Client: My target is a clan AA aspartic protease. How can a nanobody grip a site that mixes greasy side chains, charges and exposed backbone?

Target: MGHTIVDIEISDMNGKHSEKVKALVDTGATLTTLPKQLADKLGIEPIRTEYVRTGAGIVKLDRGRAYIKLCGKEDAFSVWISDFIDKVLLGVVVLQSLGFEVDPTTEKLKPVPLLLY

Starting nanobody: QVQLQESGGGLVAAGGSLRLSCAASGNISSFPLMGWYRQAPGKERELVASISRDGVPDYADSVKGRFTISRDNAKNTVYLAMASLKPEDTAVYYCAAAKRLNFGGGLGSASAYQYWGQGTQVTVSS

Predicted starting complex, target first:
């Protein structure tokens, strides 16, 4: 299994708090997942709690929203929040929505065209 | 950092029962997930059951209704109660723990677990 680490910027939905962080790309994760400490620092509040089946088992995660900027591209995303991670896990929705995929040969992100149809 | 030790394996006739135990050297309430994997000769290690910190189990389809995972935080122990055993359950059973969550990149559930025991053999005779 490869390790792809990227620089991102995460902001709360009101734009009051922002942090530049290194994130581990996790293509097994649908949504990007934030450490609870980071979410608290940014004022990103949980909207609800849900159960999520992962490759390791079923876990309970909080759901929130955040702006995420990656390689000059930015949008608002639903995120998971967990007190069992210490790095941001960058999920598939962010990669696909912003037009990136992991290059398995180099273990780096590469741009891909967005499909309009 | 944490050590896991399985016990309770052995030889059992088809239709029989066994209870596996996994003793941890650390406080298991600090792990978001504990799990049991198994590996038969010539096969890939496969997830059998997992249990979250708050007690939510998940089972492989092949063992649903026959196996029960549980945890006893006071004893720092995770259990796998196996009933209605079949010859295809023959494998080395491994206890595993995830100290931090990751989602395994979508490629392999075993990579989500950082700590592994040495394994205990379960053999189900026909």
């Amino acid at each position: 299994m490869g390790h792809t680490i990227v620089d991102i910027e995460i902001s709360d939905m009101n734009g009051k708090h922002s942090e530049k962080v290194k994130a581990l790309v996790d293509t097994g994760a649908t949504l990007t997942t934030l450490p609870k400490q980071l979410a608290d620092k940014l004022g990103i509040e949980p909207i609800r709690t849900e159960y999520v089946r992962t490759g390791a088992g079923i876990v309970k995660l909080d759901r929130g929203r955040a702006y995420i900027k990656l390689c000059g591209k930015e949008d608002a995303f639903s995120v998971w929040i967990s007190d069992f991670i210490d790095k941001v896990l960058l999920g598939v929705v962010v990669l696909q929505s912003l037009g990136f995929e992991v290059d398995p040969t180099t273990e780096k992100l590469k741009p891909v065209p967005l499909l309009l149809y | 950092q944490v050590q896991l030790q399985e016990s309770g394996g052995g030889l059992v006739a088809a239709g029989g029962s066994l209870r596996l135990s996994c003793a941890a050297s650390g406080n298991i309430s600090s792990f978001p997930l504990m799990g049991w994997y198994r590996q038969a000769p010539g096969k890939e290690r496969e997830l059998v059951a997992s249990i979250s910190r708050d007690g939510v189990p998940d089972y492989a389809d092949s063992v649903k209704g026959r196996f029960t995972i549980s945890r006893d935080n006071a004893k720092n122990t995770v259990y796998l109660a196996m009933a209605s055993l079949k010859p295809e359950d023959t494998a080395v059973y491994y206890c595993a723990a995830a100290k931090r969550l990751n989602f395994g990149g979508g490629l392999g559930s075993a990579s989500a677990y950082q700590y592994w025991g040495q394994g205990t053999q379960v053999t189900v005779s026909s």

Consultant: It has to bury the greasy parts while finding partners for polar groups that lose their water. The structures and outcomes here are computed predictions, with no binding measurements behind them. Numbering is sequential along each chain, not an antibody scheme.

Client: The binder's Leu33 touches target Ala56, Gly57 and Val59, its Ser52 grazes target Ile58, and its Arg53 meets target Phe84. Is predicted binding impaired by L33I, S52T and R53E?

Consultant: Yes, so the start remains the baseline. Glu53 forms a salt bridge with target Lys60, but Ile33 loses target Ala56. Poorer packing may outweigh the charge pair.

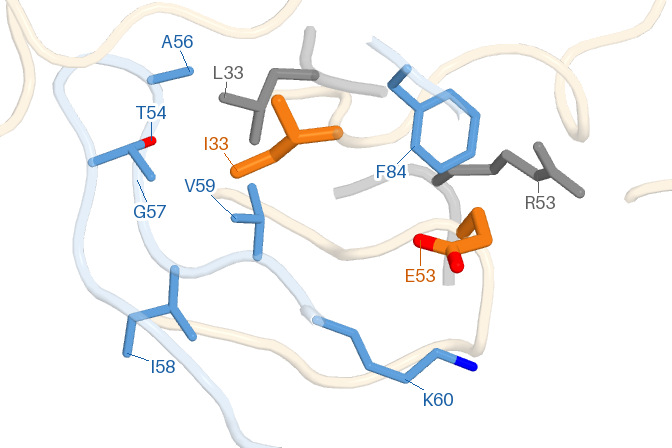
L33I and R53E near target Ala56, Val59, Lys60 and Phe84, with old side chains gray, new ones orange and the target blue. Throughout, dashed lines are the polar contacts of just the one model drawn; the text follows the consensus of the predictions, so the two can differ.

Client: Would the L33F, L107I and A112N variant be predicted to bind less well? Binder Leu33 and Ala112 both touch target Ala56, while Leu107 has no steady partner.

Consultant: No, it is predicted to bind better, and it becomes the baseline. Phe33 adds target Ile58, Ile107 reaches target Arg53, and Asn112 hydrogen-bonds to the target's Gly55 backbone. Fuller coverage of this stretch probably helps, though credit is shared.

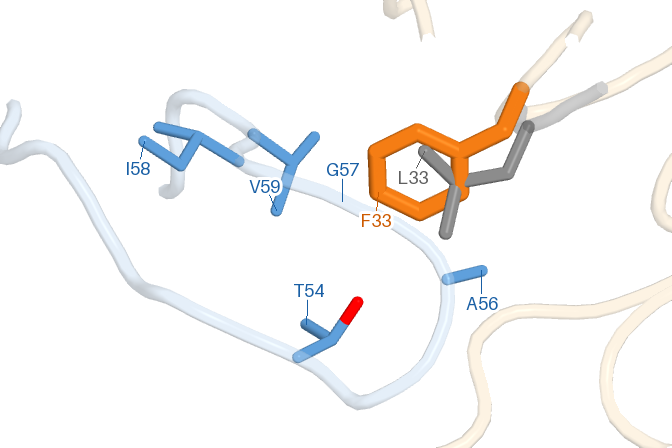
L33F beside target Ala56 through Val59.

Client: Binder Phe33 spans target Ala56 through Val59, Asp54 touches target Lys60, and Asp58 pairs with target Arg53. True or false: F33I, D54S and D58Y weaken predicted binding.

Consultant: True, as modelled. Ile33 misses target Ile58, Ser54 only grazes target Lys60, and Tyr58 cannot keep the salt bridge. Each loss may contribute.

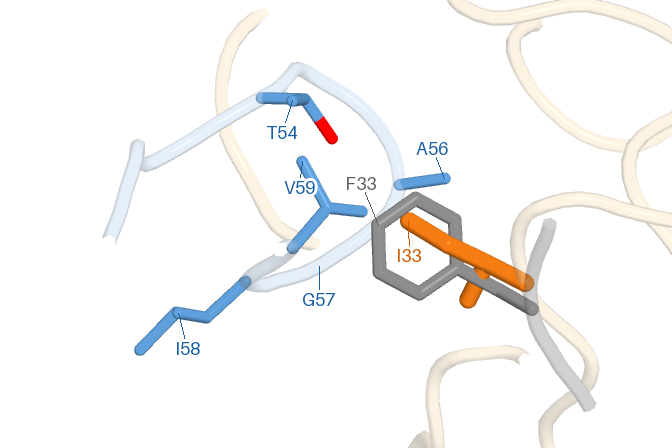
F33I beside target Ala56 through Val59.

Client: After S52T, R53K and D58E, is the binder expected to attach better? Its Ser52 touches target Val59, while its Arg53 and Asp58 pair with target Asp83 and Arg53, respectively.

Consultant: No, less well in the prediction. Thr52 gains a hydrogen bond to the target's Ile58 backbone and Glu58 keeps its salt bridge, but binder Phe33 loses target Ile58, and binder Ser50 its bond to target Ala56. The new contacts may come at their neighbours' expense.

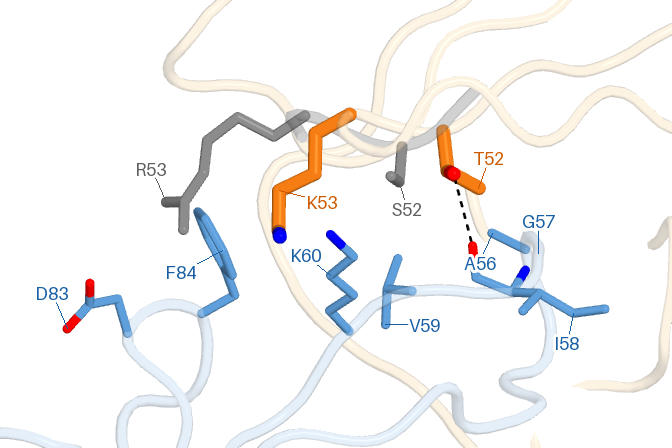
S52T and R53K near target Ile58, Val59, Asp83 and Phe84.

Client: How do S52T, V56N and G105F affect the computed favourability of binding? Binder Ser52 touches target Val59, Val56 lies against target Tyr51, Ile58 and Lys60, and Gly105 skims target Gly55.

Consultant: Predicted favourability falls sharply, leaving no reliable binding arrangement. Lost hydrophobic contact or crowding could be responsible.

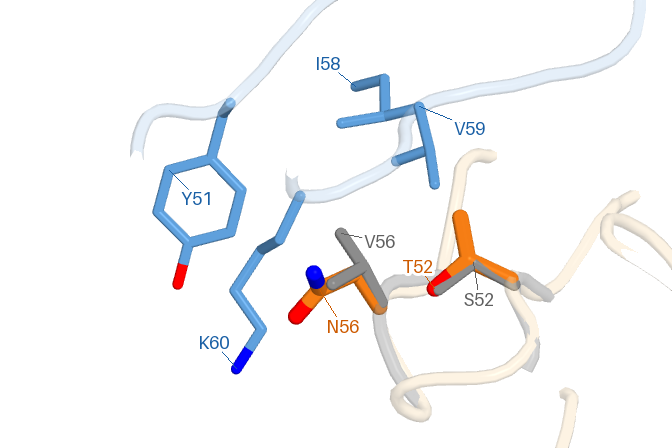
V56N and S52T, overlaid on the earlier pose, near target Tyr51, Ile58 and Val59.

Client: Are S30N, F31Y and F103I predicted to give the better binder? Its Ser30 and Phe31 brush target Phe84, and Phe103 nestles among target Ala29, Thr54, Trp80 and Leu89.

Consultant: No, a comparable one, so the baseline stays. Asn30 and Tyr31 remain peripheral. Ile103 contacts target Ala29, Thr33 and Trp80, suggesting this pocket accepts another hydrophobic shape.

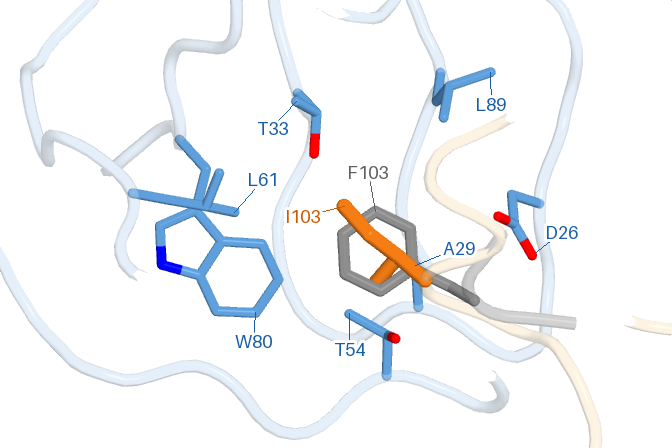
F103I among target Ala29, Thr33, Thr54, Trp80 and Leu89.

Client: Do F103E, S109D and N112D impair modelled binding? Binder Phe103 occupies that pocket, Ser109 grazes target Gly55, and Asn112 bonds to that glycine's backbone.

Consultant: Yes, they are expected to. The binder shifts, and Glu103 and Asp112 find no steady partners. Burying charge is costly, and aspartate lacks asparagine's hydrogen-bond donor, so both are plausible causes.

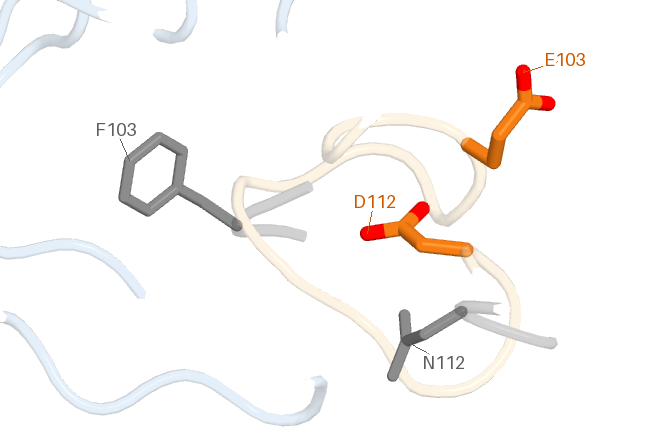
F103E and N112D, with the old binder overlaid on the new pose.

Client: Would the R53P, G105S and G108N variant be predicted to bind less well? Binder Arg53 contacts target Asp83 and Phe84, Gly105 skims target Gly55, and Gly108 bonds to it backbone to backbone.

Consultant: Yes, less well by prediction. Asn108 adds a bond to the target's Gly57 backbone, but binder Phe33 loses target Gly57 and Ile58, and binder Ser50 loses its bond. Proline and the replaced glycines may reshape the loops.

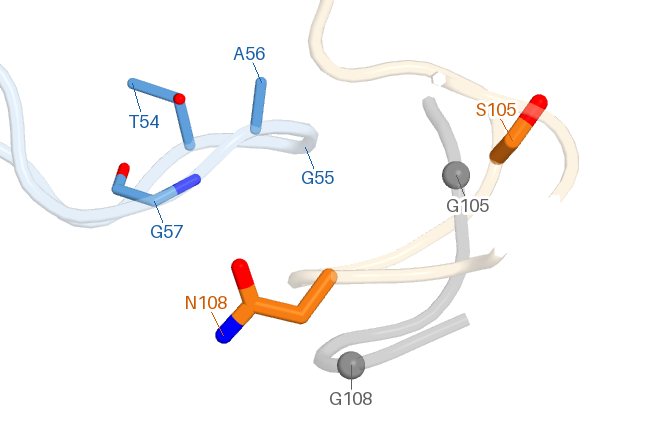
G108N and G105S near target Thr54 through Gly57.

Client: True or false: F33I, I107L and S109R are predicted to make a weaker binder. Its Phe33 covers target Ala56 through Val59, Ile107 touches target Arg53, and Ser109 grazes target Gly55.

Consultant: True, in the model. Leu107 and Arg109 keep similar contacts, while Ile33 misses target Ile58 and binder Ser50 again loses its bond. That casts suspicion on the smaller residue at 33.

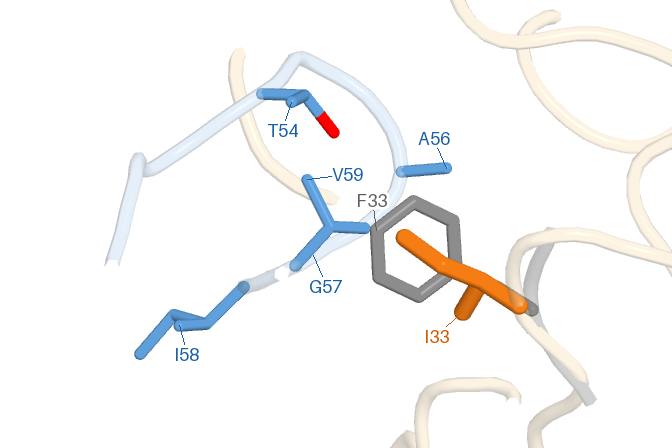
F33I against target Ala56, Gly57, Ile58 and Val59.

Client: Is the binder expected to attach better with S50H, R53M and S109T? Its Ser50 bonds to the target's Ala56 backbone, Arg53 contacts target Asp83 and Phe84, and Ser109 grazes target Gly55.

Consultant: No, predicted attachment is far worse, with no dependable pose. Histidine may be too bulky for serine's place, though nothing isolates it.

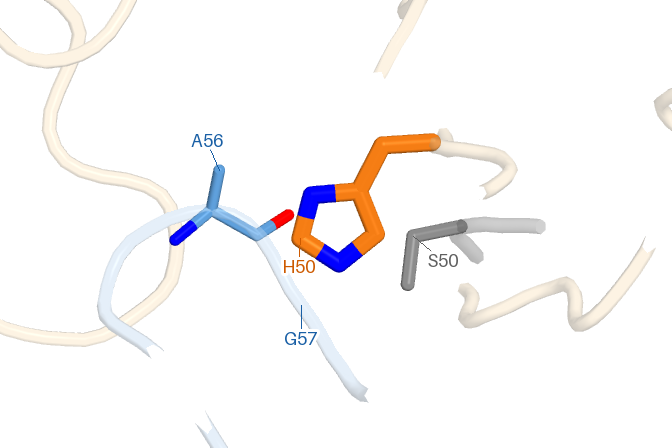
S50H beside target Ala56 and Gly57.

Client: How does predicted favourability respond to P32I, R53S and G106A? Binder Pro32 and Arg53 touch target Phe84, the arginine also pairs with target Asp83, and Gly106 skims target Gly55.

Consultant: Computed favourability rises, giving a new baseline. Ile32 bridges target Val59 and Phe84, while Ser53 keeps Phe84 without the salt bridge. Binder Leu101 gains target Ile85 and a backbone bond to target Phe84, and binder Arg100 pairs with target Asp86. Better hydrophobic packing is a likely contributor.

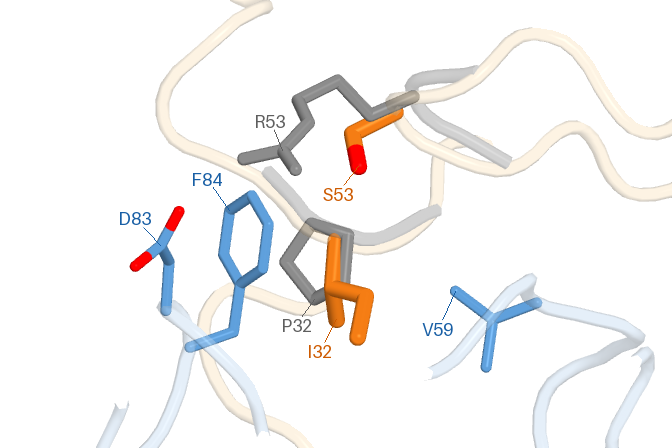
P32I and R53S near target Val59, Asp83 and Phe84.

Client: Is the R100N, N102S and A110T variant predicted to be better? Binder Arg100 has that salt bridge, Asn102 brushes target Met1, Asp26 and Thr54, and Ala110 has no steady partner.

Consultant: Yes, predicted better, and it becomes the baseline. The salt bridge disappears and none of the new residues makes firm contact, so the contacts don't explain the gain.

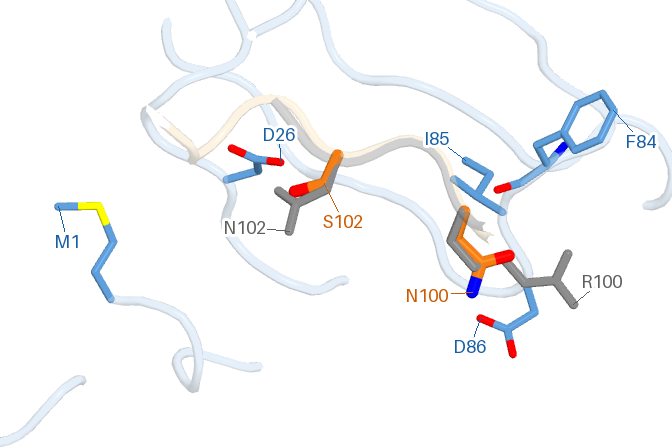
N102S and R100N near target Met1, Asp26, Phe84 and Asp86.

Client: Is computed binding impaired by F33I, S52T and L101I? Binder Phe33 and Ser52 share target Val59, while Leu101 touches target Leu61, Phe84 and Ile85.

Consultant: Yes, severely in the prediction. Ile33 loses target Ile58 and Val59. Ile101 trades its partners and backbone bond for target Thr54. Branching next to the backbone may fit these positions poorly.

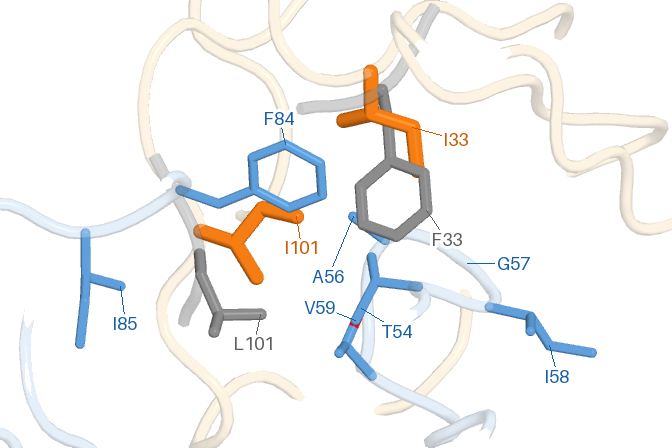
L101I and F33I near target Thr54, Val59, Phe84 and Ile85.

Client: Would the S50I, F103H and Y113M variant be expected to bind less well? Binder Ser50 and Tyr113 bond to the target's Ala56 backbone, and Phe103 fills the pocket by target Trp80.

Consultant: Yes, it is predicted to bind far less well, with no trustworthy placement. Removing both hydroxyls while making the pocket residue more polar probably costs too much.

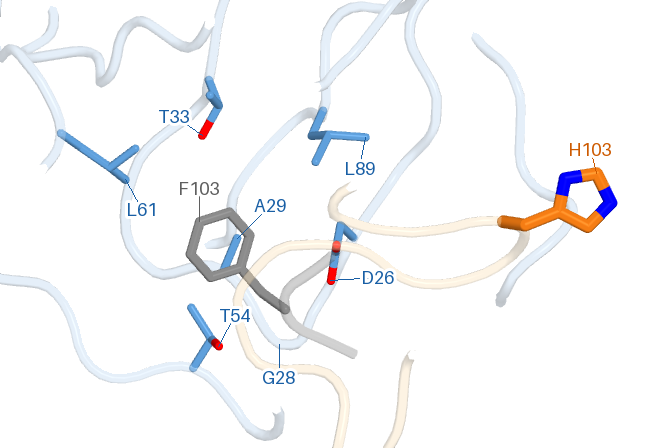
F103H, overlaid on the earlier pose, near target Asp26, Ala29 and Leu89.

Client: True or false: S52E, L101M and G105K weaken modelled binding. Binder Ser52 touches target Val59, Leu101 rests against target Leu61, Phe84 and Ile85, and Gly105 skims target Gly55.

Consultant: True, predicted binding is much weaker and the pose uncertain. Long, charged side chains may not fit where serine and glycine sit.

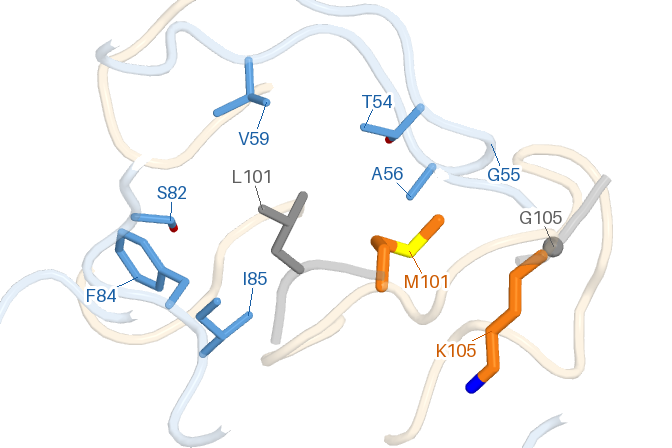
L101M and G105K, overlaid on the earlier pose, near target Gly55, Phe84 and Ile85.

Client: With F33W, D54Q and N100H, is predicted attachment better? Binder Phe33 covers target Ala56 through Val59, Asp54 touches target Lys60, and Asn100 brushes target Phe84.

Consultant: No, it is expected to be worse. Trp33 and Gln54 bond to the target backbone at Ile58 and Lys60, but binder Ile32 and Ser52 lose target Val59, and binder Ser53 loses target Phe84. The larger residues may displace their neighbours.

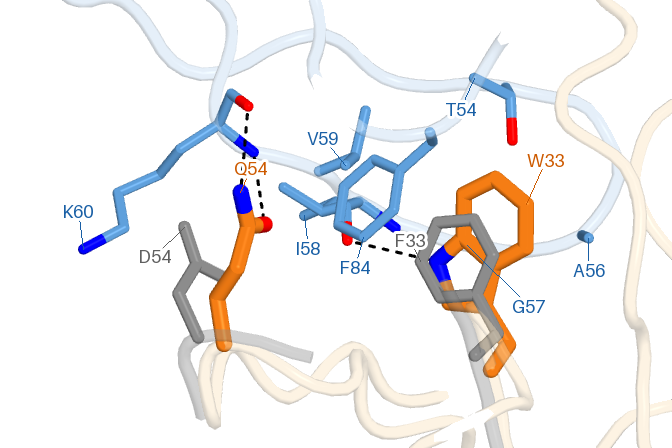
F33W and D54Q near target Ile58, Val59, Lys60 and Phe84.

Client: How is computed favourability affected by G108A, N112I and Y113S? These binder residues all hydrogen-bond to the target backbone at Gly55 or Ala56.

Consultant: It goes down in the prediction. None of the replacements keeps a steady contact, suggesting that this turn needs its polar partners.

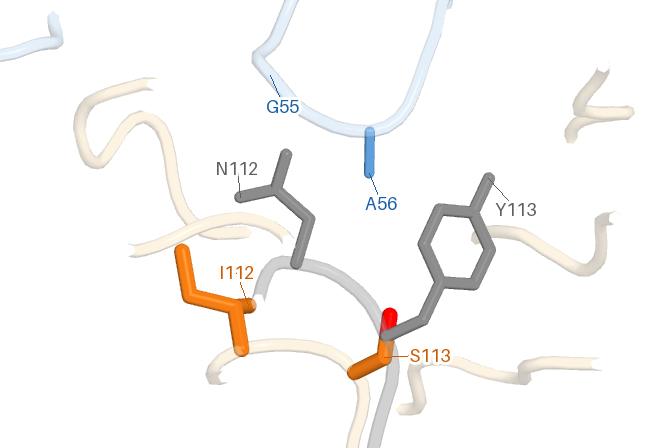
N112I and Y113S beside target Gly55 and Ala56.

Client: Which design is best overall?

Consultant: The one combining L33F, L107I and A112N with P32I, R53S and G106A, then R100N, N102S and A110T. It is predicted to bind far better than the start, in a confidently modelled pose.

Final nanobody: QVQLQESGGGLVAAGGSLRLSCAASGNISSFIFMGWYRQAPGKERELVASISSDGVPDYADSVKGRFTISRDNAKNTVYLAMASLKPEDTAVYYCAAAKNLSFGGAIGSTSNYQYWGQGTQVTVSS

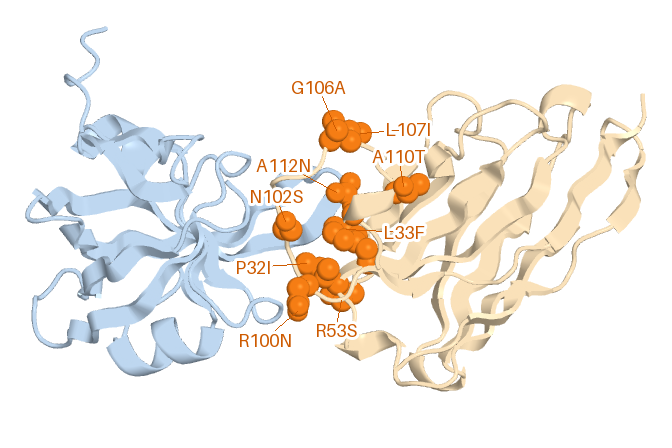
The final complex, with target pale blue, binder pale orange and mutated side chains as orange spheres.

Client: What does this target want from a binder?

Consultant: The predictions favor hydrophobic packing edged with backbone hydrogen bonds, although grouped mutations leave individual roles inferred. On the binder, they favor Phe33 along target Ala56 through Val59, Ile32 between target Val59 and Phe84, Leu101 against target Leu61, Phe84 and Ile85, and phenylalanine or isoleucine at 103 by target Trp80. Binder Ser50, Gly108, Asn112 and Tyr113 satisfy the target's Gly55 and Ala56 backbone. Binder Val56 covers target Ile58, and Asp58 pairs with target Arg53, whereas salt bridges from binder positions 53 and 100 appear dispensable.

The predictions argue against isoleucine or tryptophan at binder position 33, polar residues at 103, anything larger at 50, 52 or 105, and new contacts that displace established ones.